The target is a DUF4019 domain-containing protein from Oceanospirillales.

Target sequence: MFKRVAAVLLLGLISFTSMAADSVSREEMATISAQKWLEMMDVHAWDKVWGGSSEFFRKEMPVDHWGRMVVDHRKPLGKFISRKLQGTEYKNLKEGTLPGEYIVVKFASSYEKKAVIEVVVTYKEKDGVWRSSGYLVADSKS

Starting minibinder sequence: QEKEDFKHPSLPPEFAEEMEGMTVEEAIEYVEEKIEELEEELEEEEEEDEELEAEKAFLEIFLLALRYFQ

Predicted structure:
């Protein structure tokens, strides 16, 4: 009797795990990548920011330069408080300099001195990982 | 017409300076025009120009952000 009850519970757990794995979308994966990239910038972990950046971005934007640019642009904003996903948009660029799959990830973010919109452009690299290739920050005007 | 105070840390400084004070719609037009100018320069050159291609790629990627920002 006890062995049969344990088997039923085990089967239920396997089913839930399988369903959760099947529901992960490219948009969710790109959002996770963009969120982590921004979080590493928030704490100045530039080596980890580098690892989350696309090959193009790493080649064309030296990590020390990027770090200085982020710090300077963030000074008028004050300390980071919170970030909320607002949406994503998938684009498949068939032409241009870097053809391929992009997901644009938009956040509503609060800093001590301003509310801003942060947009991260992610690019699906050859290993299937979404990596950051562009960043836009604008004042939130609501 | 509402001005946007947005920052472009992923663009070369000369483009970022020229876009200060632009609306998103104006920035989109500016970036589209710059991409066309770079395409013409790349066609006229006898050799591959990696710097101009990188500038065009940065603008193309930034354009995706601008178009979704609205």
């Amino acid at each position: 009797m006890f062995k049969r009850v344990a088997a039923v519970l085990l089967l239920g757990l396997i089913s839930f795990t399988s369903m959760a794995a099947d529901s992960v979308s490219r948009e969710e994966m790109a959002t996770i990548s963009a969120q982590k990239w921004l979080e590493m910038m928030d704490v100045h972990a530039w080596d980890k920011v580098w690892g989350g950046s696309s090959e193009f971005f790493r080649k064309e934007m030296p990590v020390d330069h990027w770090g200085r640019m982020v710090v300077d642009h963030r000074k008028p904003l004050g300390k980071f408080i919170s970030r909320k996903l607002q949406g994503t948009e998938y684009k498949n660029l068939k032409e241009g300099t870097l053809p391929g799959e992009y997901i644009v990830v938009k956040f509503a973010s609060s800093y001590e001195k301003k509310a801003v919109i942060e947009v991260v452009v992610t690019y699906k690299e050859k290993d299937g990982v979404w990596r950051s290739s562009g960043y836009l920050v604008a004042d939130s005007k609501s | 017409q509402e001005k946007e105070d947005f920052k472009h840390p992923s663009l070369p400084p000369e483009f970022a300076e020229e876009m200060e004070g632009m609306t998103v719609e104006e920035a989109i037009e500016y970036v589209e025009e710059k991409i066309e100018e770079l395409e013409e320069e790349l066609e006229e050159e006898e050799e591959e120009d990696e710097e101009l291609e990188a500038e065009k790629a940065f603008l193309e990627i930034f354009l995706l952000a601008l178009r979704y920002f609205q």

Nothing here has been measured in a laboratory: all structures and effects on binding are computed predictions.

Round 1. Consider the binder swaps L64P and A65K. Do they raise, lower or preserve predicted binding?

Result: They lower it sharply. In the binder's third helix, Leu64 originally rests against target Lys91, Leu93 and Tyr102, and Ala65 against Val119 and Leu136. The variant cannot be placed with confidence. Proline may disrupt the helix, and lysine probably suits that nonpolar patch poorly. The starting design remains the running best.

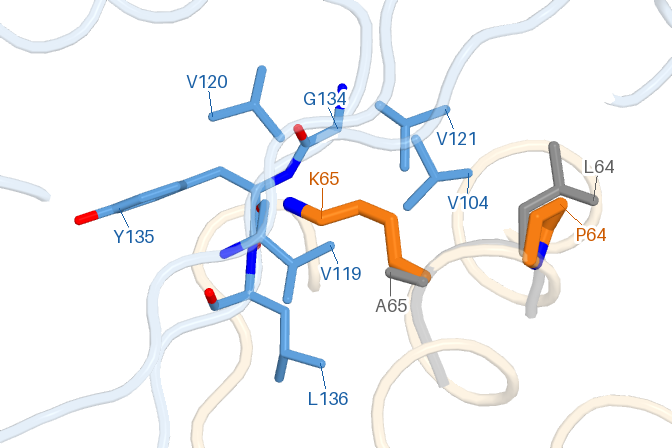
A65K and L64P overlaid on the earlier pose near Val119 and Leu136, with old side chains gray, new ones orange and target residues blue. These views use one predicted model apiece and draw its polar contacts as dashes; only those that persist from model to model count as bonds in the text.

Round 2. Is predicted binding preserved, improved or reduced following E60D and F69L?

Result: Roughly preserved, and neither swap is kept. The binder's shorter Asp60 gives up glutamate's hydrogen bonds to target Thr97. Leu69 retains phenylalanine's contacts with target Ile117, Leu136 and Ala138 and adds Val119, so a smaller hydrophobic residue seems acceptable.

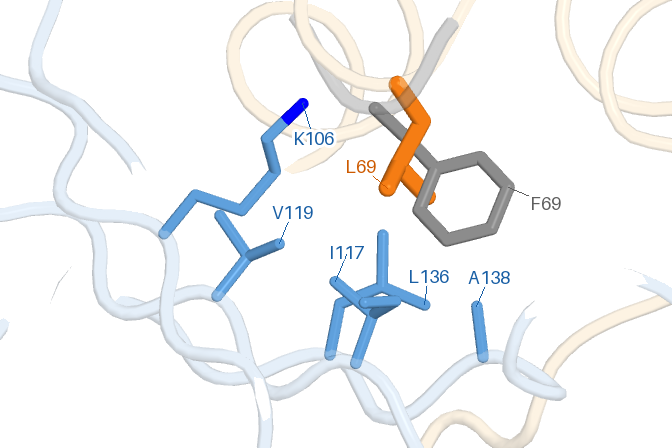
F69L beside target Ile117, Val119, Leu136 and Ala138.

Round 3. Statement: F6Y and K7Y would impair predicted recognition of the target. True?

Result: Not true; modelled recognition improves, giving a new running best. Binder Tyr6 meets target Leu136 and Ala138, as phenylalanine does. In the binder's short strand, Tyr7 keeps lysine's contact with target His73 and backbone pairing with Val137. It also lies against Met69 and Tyr135 and hydrogen-bonds to the backbone of Met69 and Val70, plausibly contributing to the gain.

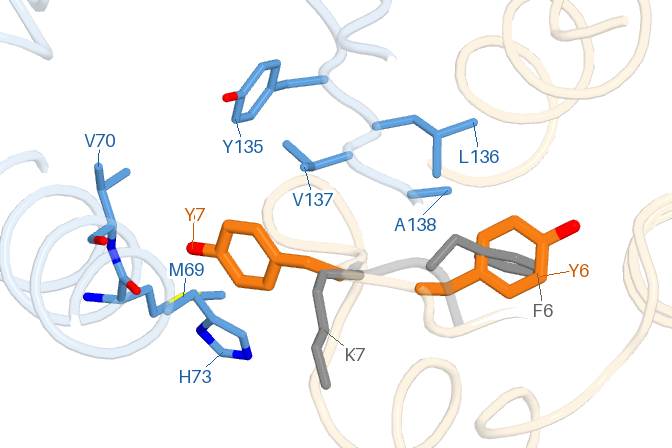
K7Y and F6Y near target Met69, Val70, His73 and Leu136.

Round 4. Are Y7L, K56L and I61T tolerated without loss of predicted affinity?

Result: No, much of it is lost, and the swaps are dropped. Binder Leu7 loses tyrosine's hydrogen bonds and only grazes the target. Binder Thr61, smaller and more polar than isoleucine, loses target Phe56 and Tyr102. These losses apparently outweigh binder Leu56's closer contact with target Thr97.

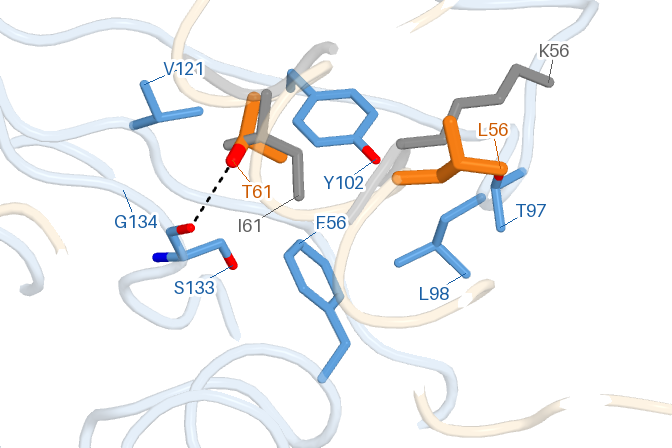
I61T and K56L near target Phe56, Thr97, Tyr102 and Val121.

Round 5. Consider F62L and A65M. Do they raise, lower or preserve predicted binding?

Result: They lower it, so neither is kept. Binder position 62 still touches target Leu136. Met65 reaches beyond alanine's partners to target Val121, Gly134 and Tyr135, but binder Ile61 loses target Tyr102 and binder Leu64 loses Val121. The extra bulk may unseat the helix.

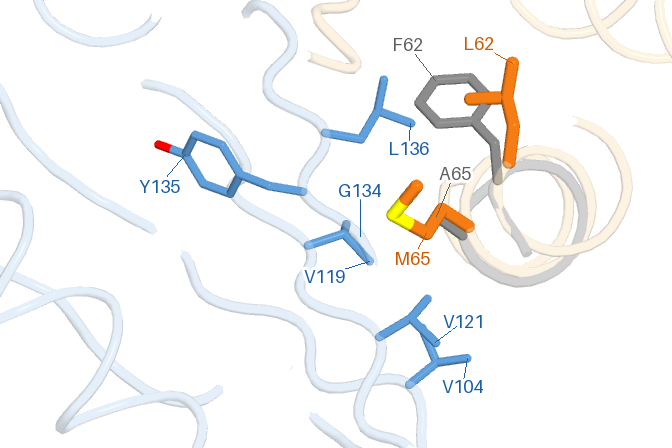
A65M and F62L near target Val119, Val121 and Leu136.

Round 6. Is predicted binding preserved, improved or reduced following E60L, L66Y and F69D?

Result: Greatly reduced, leaving the running best unchanged. Binder Asp69 trades hydrophobic contacts with target Ile117, Leu136 and Ala138 for a salt bridge to Lys106, probably a poor exchange. Binder Tyr66 sits closer against target Leu136. Binder Leu60 loses the Thr97 hydrogen bonds, though round 2 suggests those are dispensable.

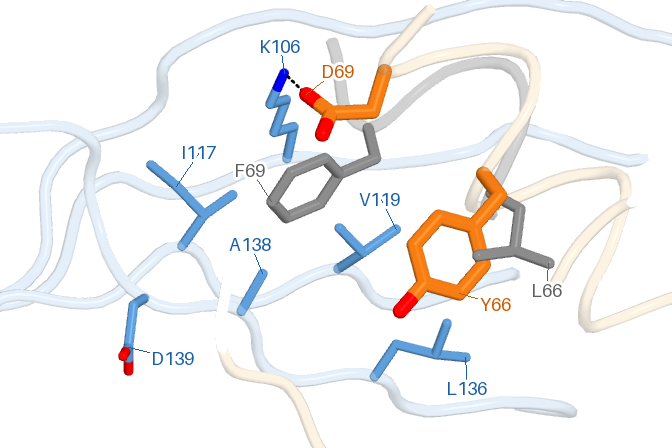
F69D and L66Y near target Lys106, Ile117 and Leu136.

Round 7. Statement: D5E and I61M would impair predicted recognition. True?

Result: True, modelled recognition suffers, and both are discarded. Binder Glu5 loses aspartate's salt bridge to target Lys114 and backbone bond to Asp139, while staying near that residue's like charge. Binder Met61 keeps isoleucine's partners, though its flexible chain may fit them less snugly.

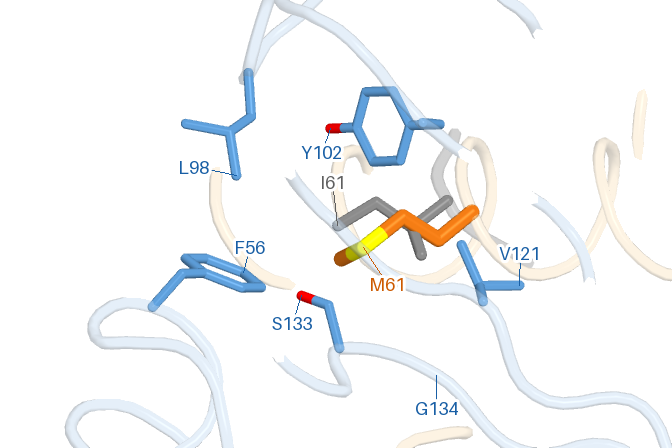
I61M among target Phe56, Tyr102, Val121 and Ser133.

Round 8. Are E60Q, A65E and L66Q tolerated without loss of predicted affinity?

Result: No, it falls steeply, and the running best stands. Binder Glu65 hydrogen-bonds to the backbone of target Tyr135, but loses Val119 and puts a charge beside Val121 and Leu136, which is likely costly. Binder Gln60 only brushes target Thr97, and Gln66, like leucine before it, hardly reaches Leu136.

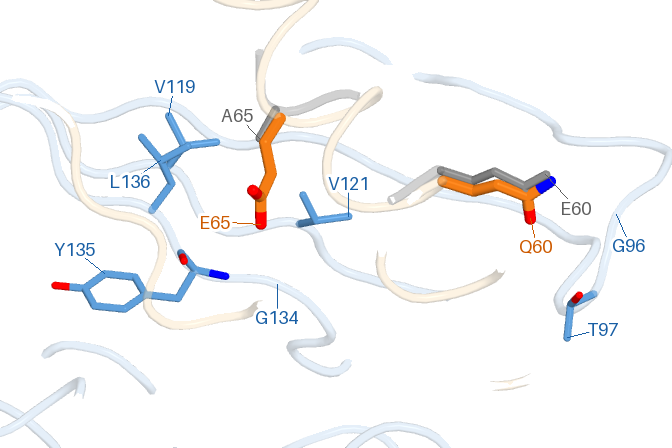
A65E and E60Q near target Thr97, Val121, Tyr135 and Leu136.

Round 9. Consider F58N and I61L. Do they raise, lower or preserve predicted binding?

Result: They lower it and are not kept. Binder Phe58 covers target Phe56, Glu60 and Met61, whereas the smaller, polar asparagine reaches only Phe56. Binder Leu61, branched differently from isoleucine, loses target Val121. Either loss could be responsible.

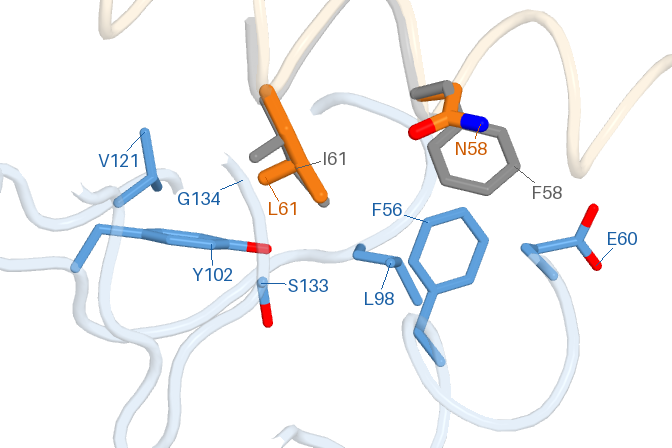
I61L and F58N near target Phe56, Glu60 and Val121.

Round 10. Is predicted binding preserved, improved or reduced following A57V and F58E?

Result: Reduced, so both are dropped. Binder Val57 adds target Leu98 to alanine's partners, Phe56 and Thr97. Binder Glu58 loses target Met61 and brings a negative charge near the target's Glu60, so repulsion may compound the loss of the ring.

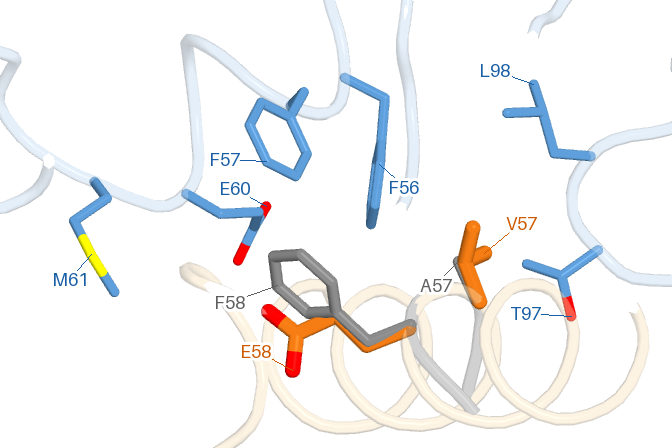
F58E and A57V near target Phe56, Glu60, Met61 and Leu98.

Round 11. Statement: E53V and Y68F would impair predicted recognition. True?

Result: Not true; modelled recognition stays about steady, and the running best is unchanged. Binder position 53 skims target Thr97 either way. Binder Phe68 loses tyrosine's hydrogen bond to the target's Thr88 backbone but still covers Gly87, Thr88, Glu89, Val104 and Lys106. The ring seems to matter more than the hydroxyl.

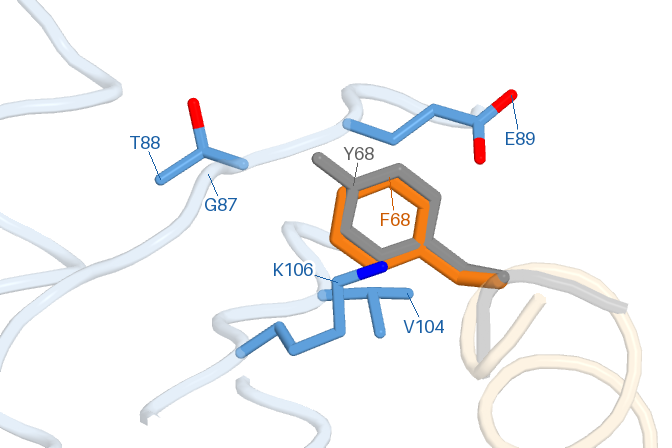
Y68F against target Gly87, Thr88, Glu89, Val104 and Lys106.

Round 12. Are Y6L, Y7K and P9G tolerated without loss of predicted affinity?

Result: Yes, and it even improves, making this the running best. Binder Leu6 keeps target Leu136 but loses Ala138. Binder Lys7 leaves tyrosine's site by target Met69 and His73 and forms a salt bridge with Asp139. Gly9 largely surrenders proline's contacts with target Trp66 and Tyr135, while binder His8 gains Trp66 and Val70. Glycine's flexibility may let the strand resettle, since lysine lacks this bridge in the starting design, but no swap is tested alone.

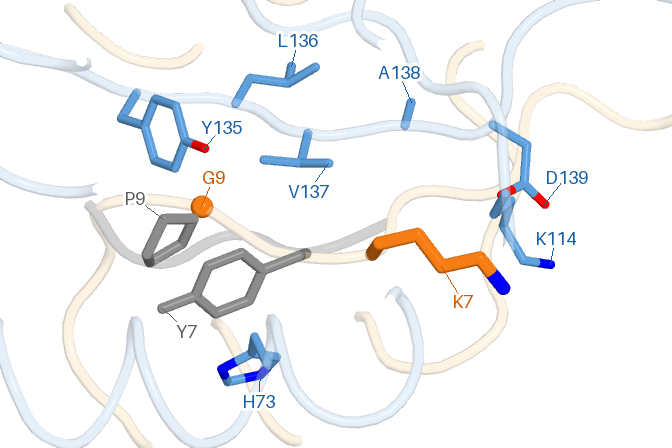
Y7K and P9G near target Tyr135, Val137 and Asp139.

Round 13. Consider E4N and K7R. Do they raise, lower or preserve predicted binding?

Result: They raise it, and both join the running best. Binder Asn4 exchanges a salt bridge with target Lys141 for a hydrogen bond to the Asp139 backbone. Binder Arg7 keeps the salt bridge to target Asp139 and extends to Leu77 and Lys114. Its broader reach may help, despite Lys114's like charge.

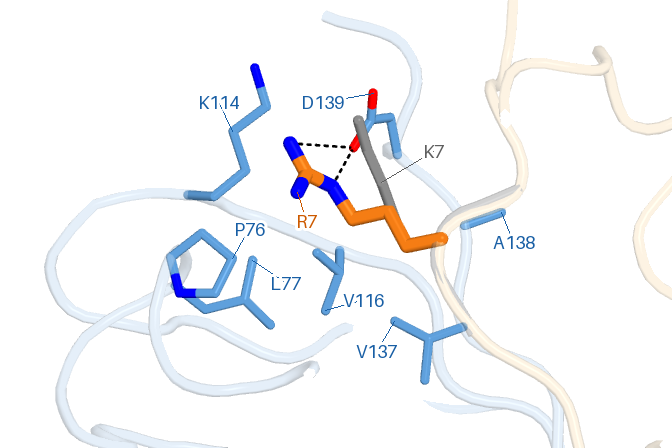
K7R among target Leu77, Lys114, Val137 and Asp139.

Round 14. Is predicted binding preserved, improved or reduced following E39Q and E55Q?

Result: Essentially preserved, and neither is adopted. These binder helix positions have no lasting target contact before or after. Binder Asn4 loses its hydrogen bond to target Asp139, suggesting that bond matters little.

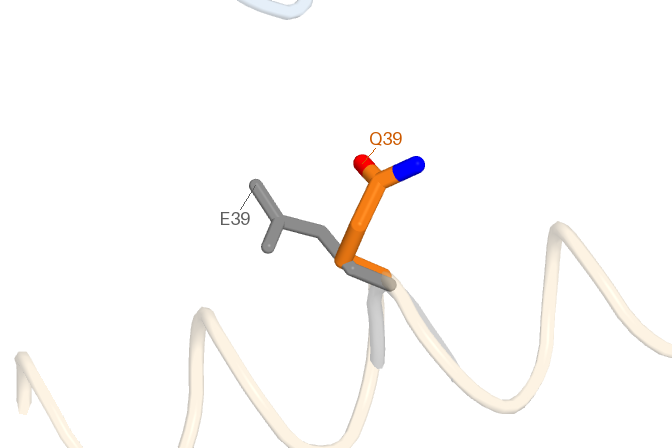
E39Q, with no target residue close enough to draw.

Round 15. Statement: G21V and E53L would impair predicted recognition. True?

Result: True, modelled recognition is badly impaired, and both are dropped. Binder Leu53 makes fuller contact with target Thr97 than glutamate does, while binder position 21 stays off the interface. These contacts do not explain the fall; valine might strain a loop that needs glycine.

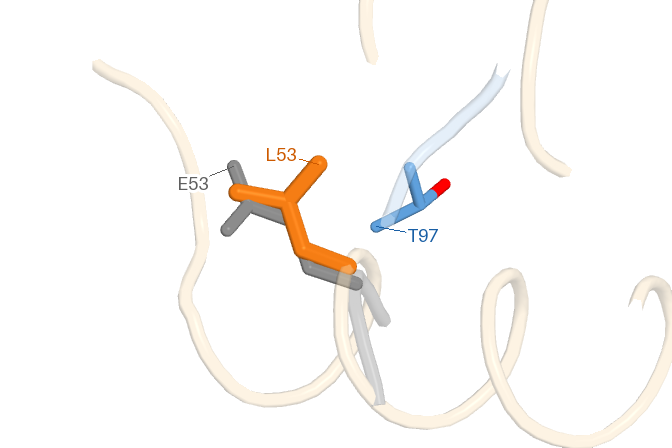
E53L beside target Thr97.

Round 16. Are S10G and F69Y tolerated without loss of predicted affinity?

Result: No, it declines, so the running best stands. Binder Gly10 keeps its backbone pairing with target Tyr135, but loses serine's side-chain hydrogen bond there and its contacts with Phe57, Trp66 and Gly134. Binder Tyr69 retains target Ile117 and Ala138 and adds Lys141 and a hydrogen bond to the Asp139 backbone, making the missing serine the likelier cause.

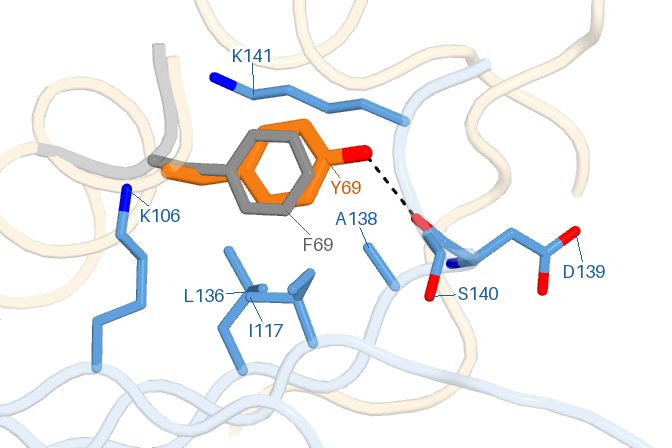
F69Y near target Ile117, Ala138, Asp139 and Lys141.

Round 17. Consider R7K and F58Y. Do they raise, lower or preserve predicted binding?

Result: They lower it greatly and are discarded. Binder Lys7 keeps target Val137 but loses Leu77, Lys114 and the Asp139 salt bridge. Binder Tyr58 trades target Met61 for Phe57 and a hydrogen bond to the target's Glu60 backbone. Lysine forms that bridge in round 12, so it may not be solely responsible.

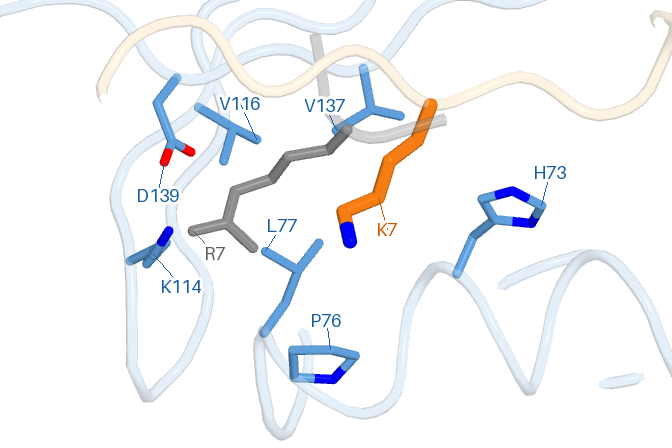
R7K near target Leu77, Lys114, Val137 and Asp139.

Round 18. Is predicted binding preserved, improved or reduced following I61V and L64I?

Result: Reduced, and neither is kept. The binder's shorter Val61 loses target Phe56 and Tyr102, possibly underfilling its site. Binder Ile64 exchanges target Leu93 for Lys91 and Val104.

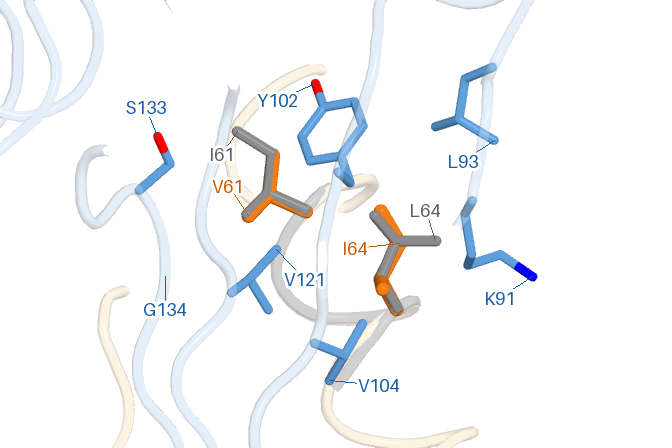
I61V and L64I near target Phe56, Leu93, Tyr102 and Val121.

Round 19. Statement: A54L and I61V would impair predicted recognition. True?

Result: True, modelled recognition weakens, and both are dropped. Binder Leu54 adds target Phe56 and Lys59 to alanine's contact with target Glu60. This time binder Val61 keeps all of isoleucine's partners, so the contacts offer no clear explanation, though a looser fit is possible.

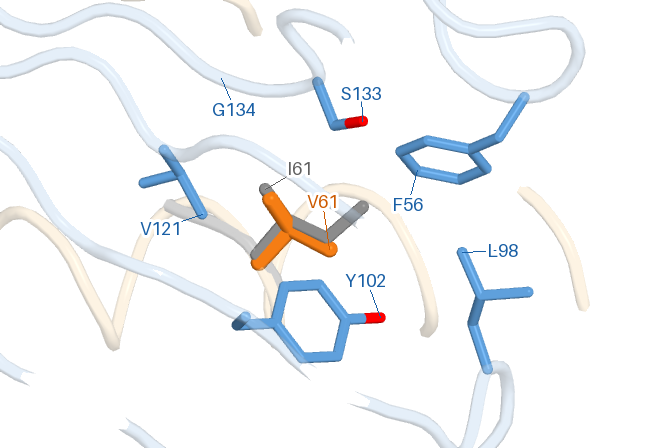
I61V among target Phe56, Tyr102, Val121 and Ser133.

The overall best comes from round 13. It differs from the start by E4N, F6L, K7R and P9G, and is predicted to bind far better, with a confidently modelled interface.

Final sequence: QEKNDLRHGSLPPEFAEEMEGMTVEEAIEYVEEKIEELEEELEEEEEEDEELEAEKAFLEIFLLALRYFQ

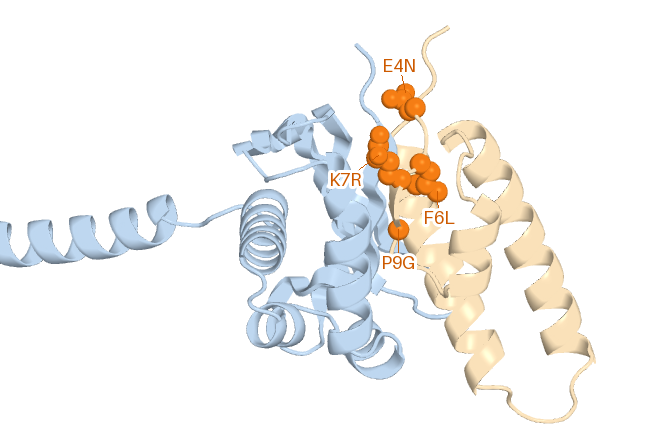
The final complex, with the target pale blue, the binder pale orange and side chains changed from the start as orange spheres.

The predictions favor a binder that pairs a short strand with the target and lays a largely hydrophobic helix face alongside it. In and around the strand, they favor Arg7 reaching target Asp139, His8 against target Trp66 and Val70, a flexible Gly9, and Ser10 hydrogen-bonded to target Tyr135.

On the helix, they favor binder Phe58 by target Phe56 and Met61, Ile61 between target Phe56, Tyr102 and Val121, and Leu64 by target Leu93. Binder position 65 appears to need a small side chain, 68 an aromatic ring, and 69 a hydrophobic residue such as phenylalanine or leucine.

Because swaps always come in groups, individual blame is inferred. Even so, the predictions argue against proline in this helix, negative charge at binder positions 58, 65 or 69, bulk at 65, and replacing Ile61 or the loop's Gly21.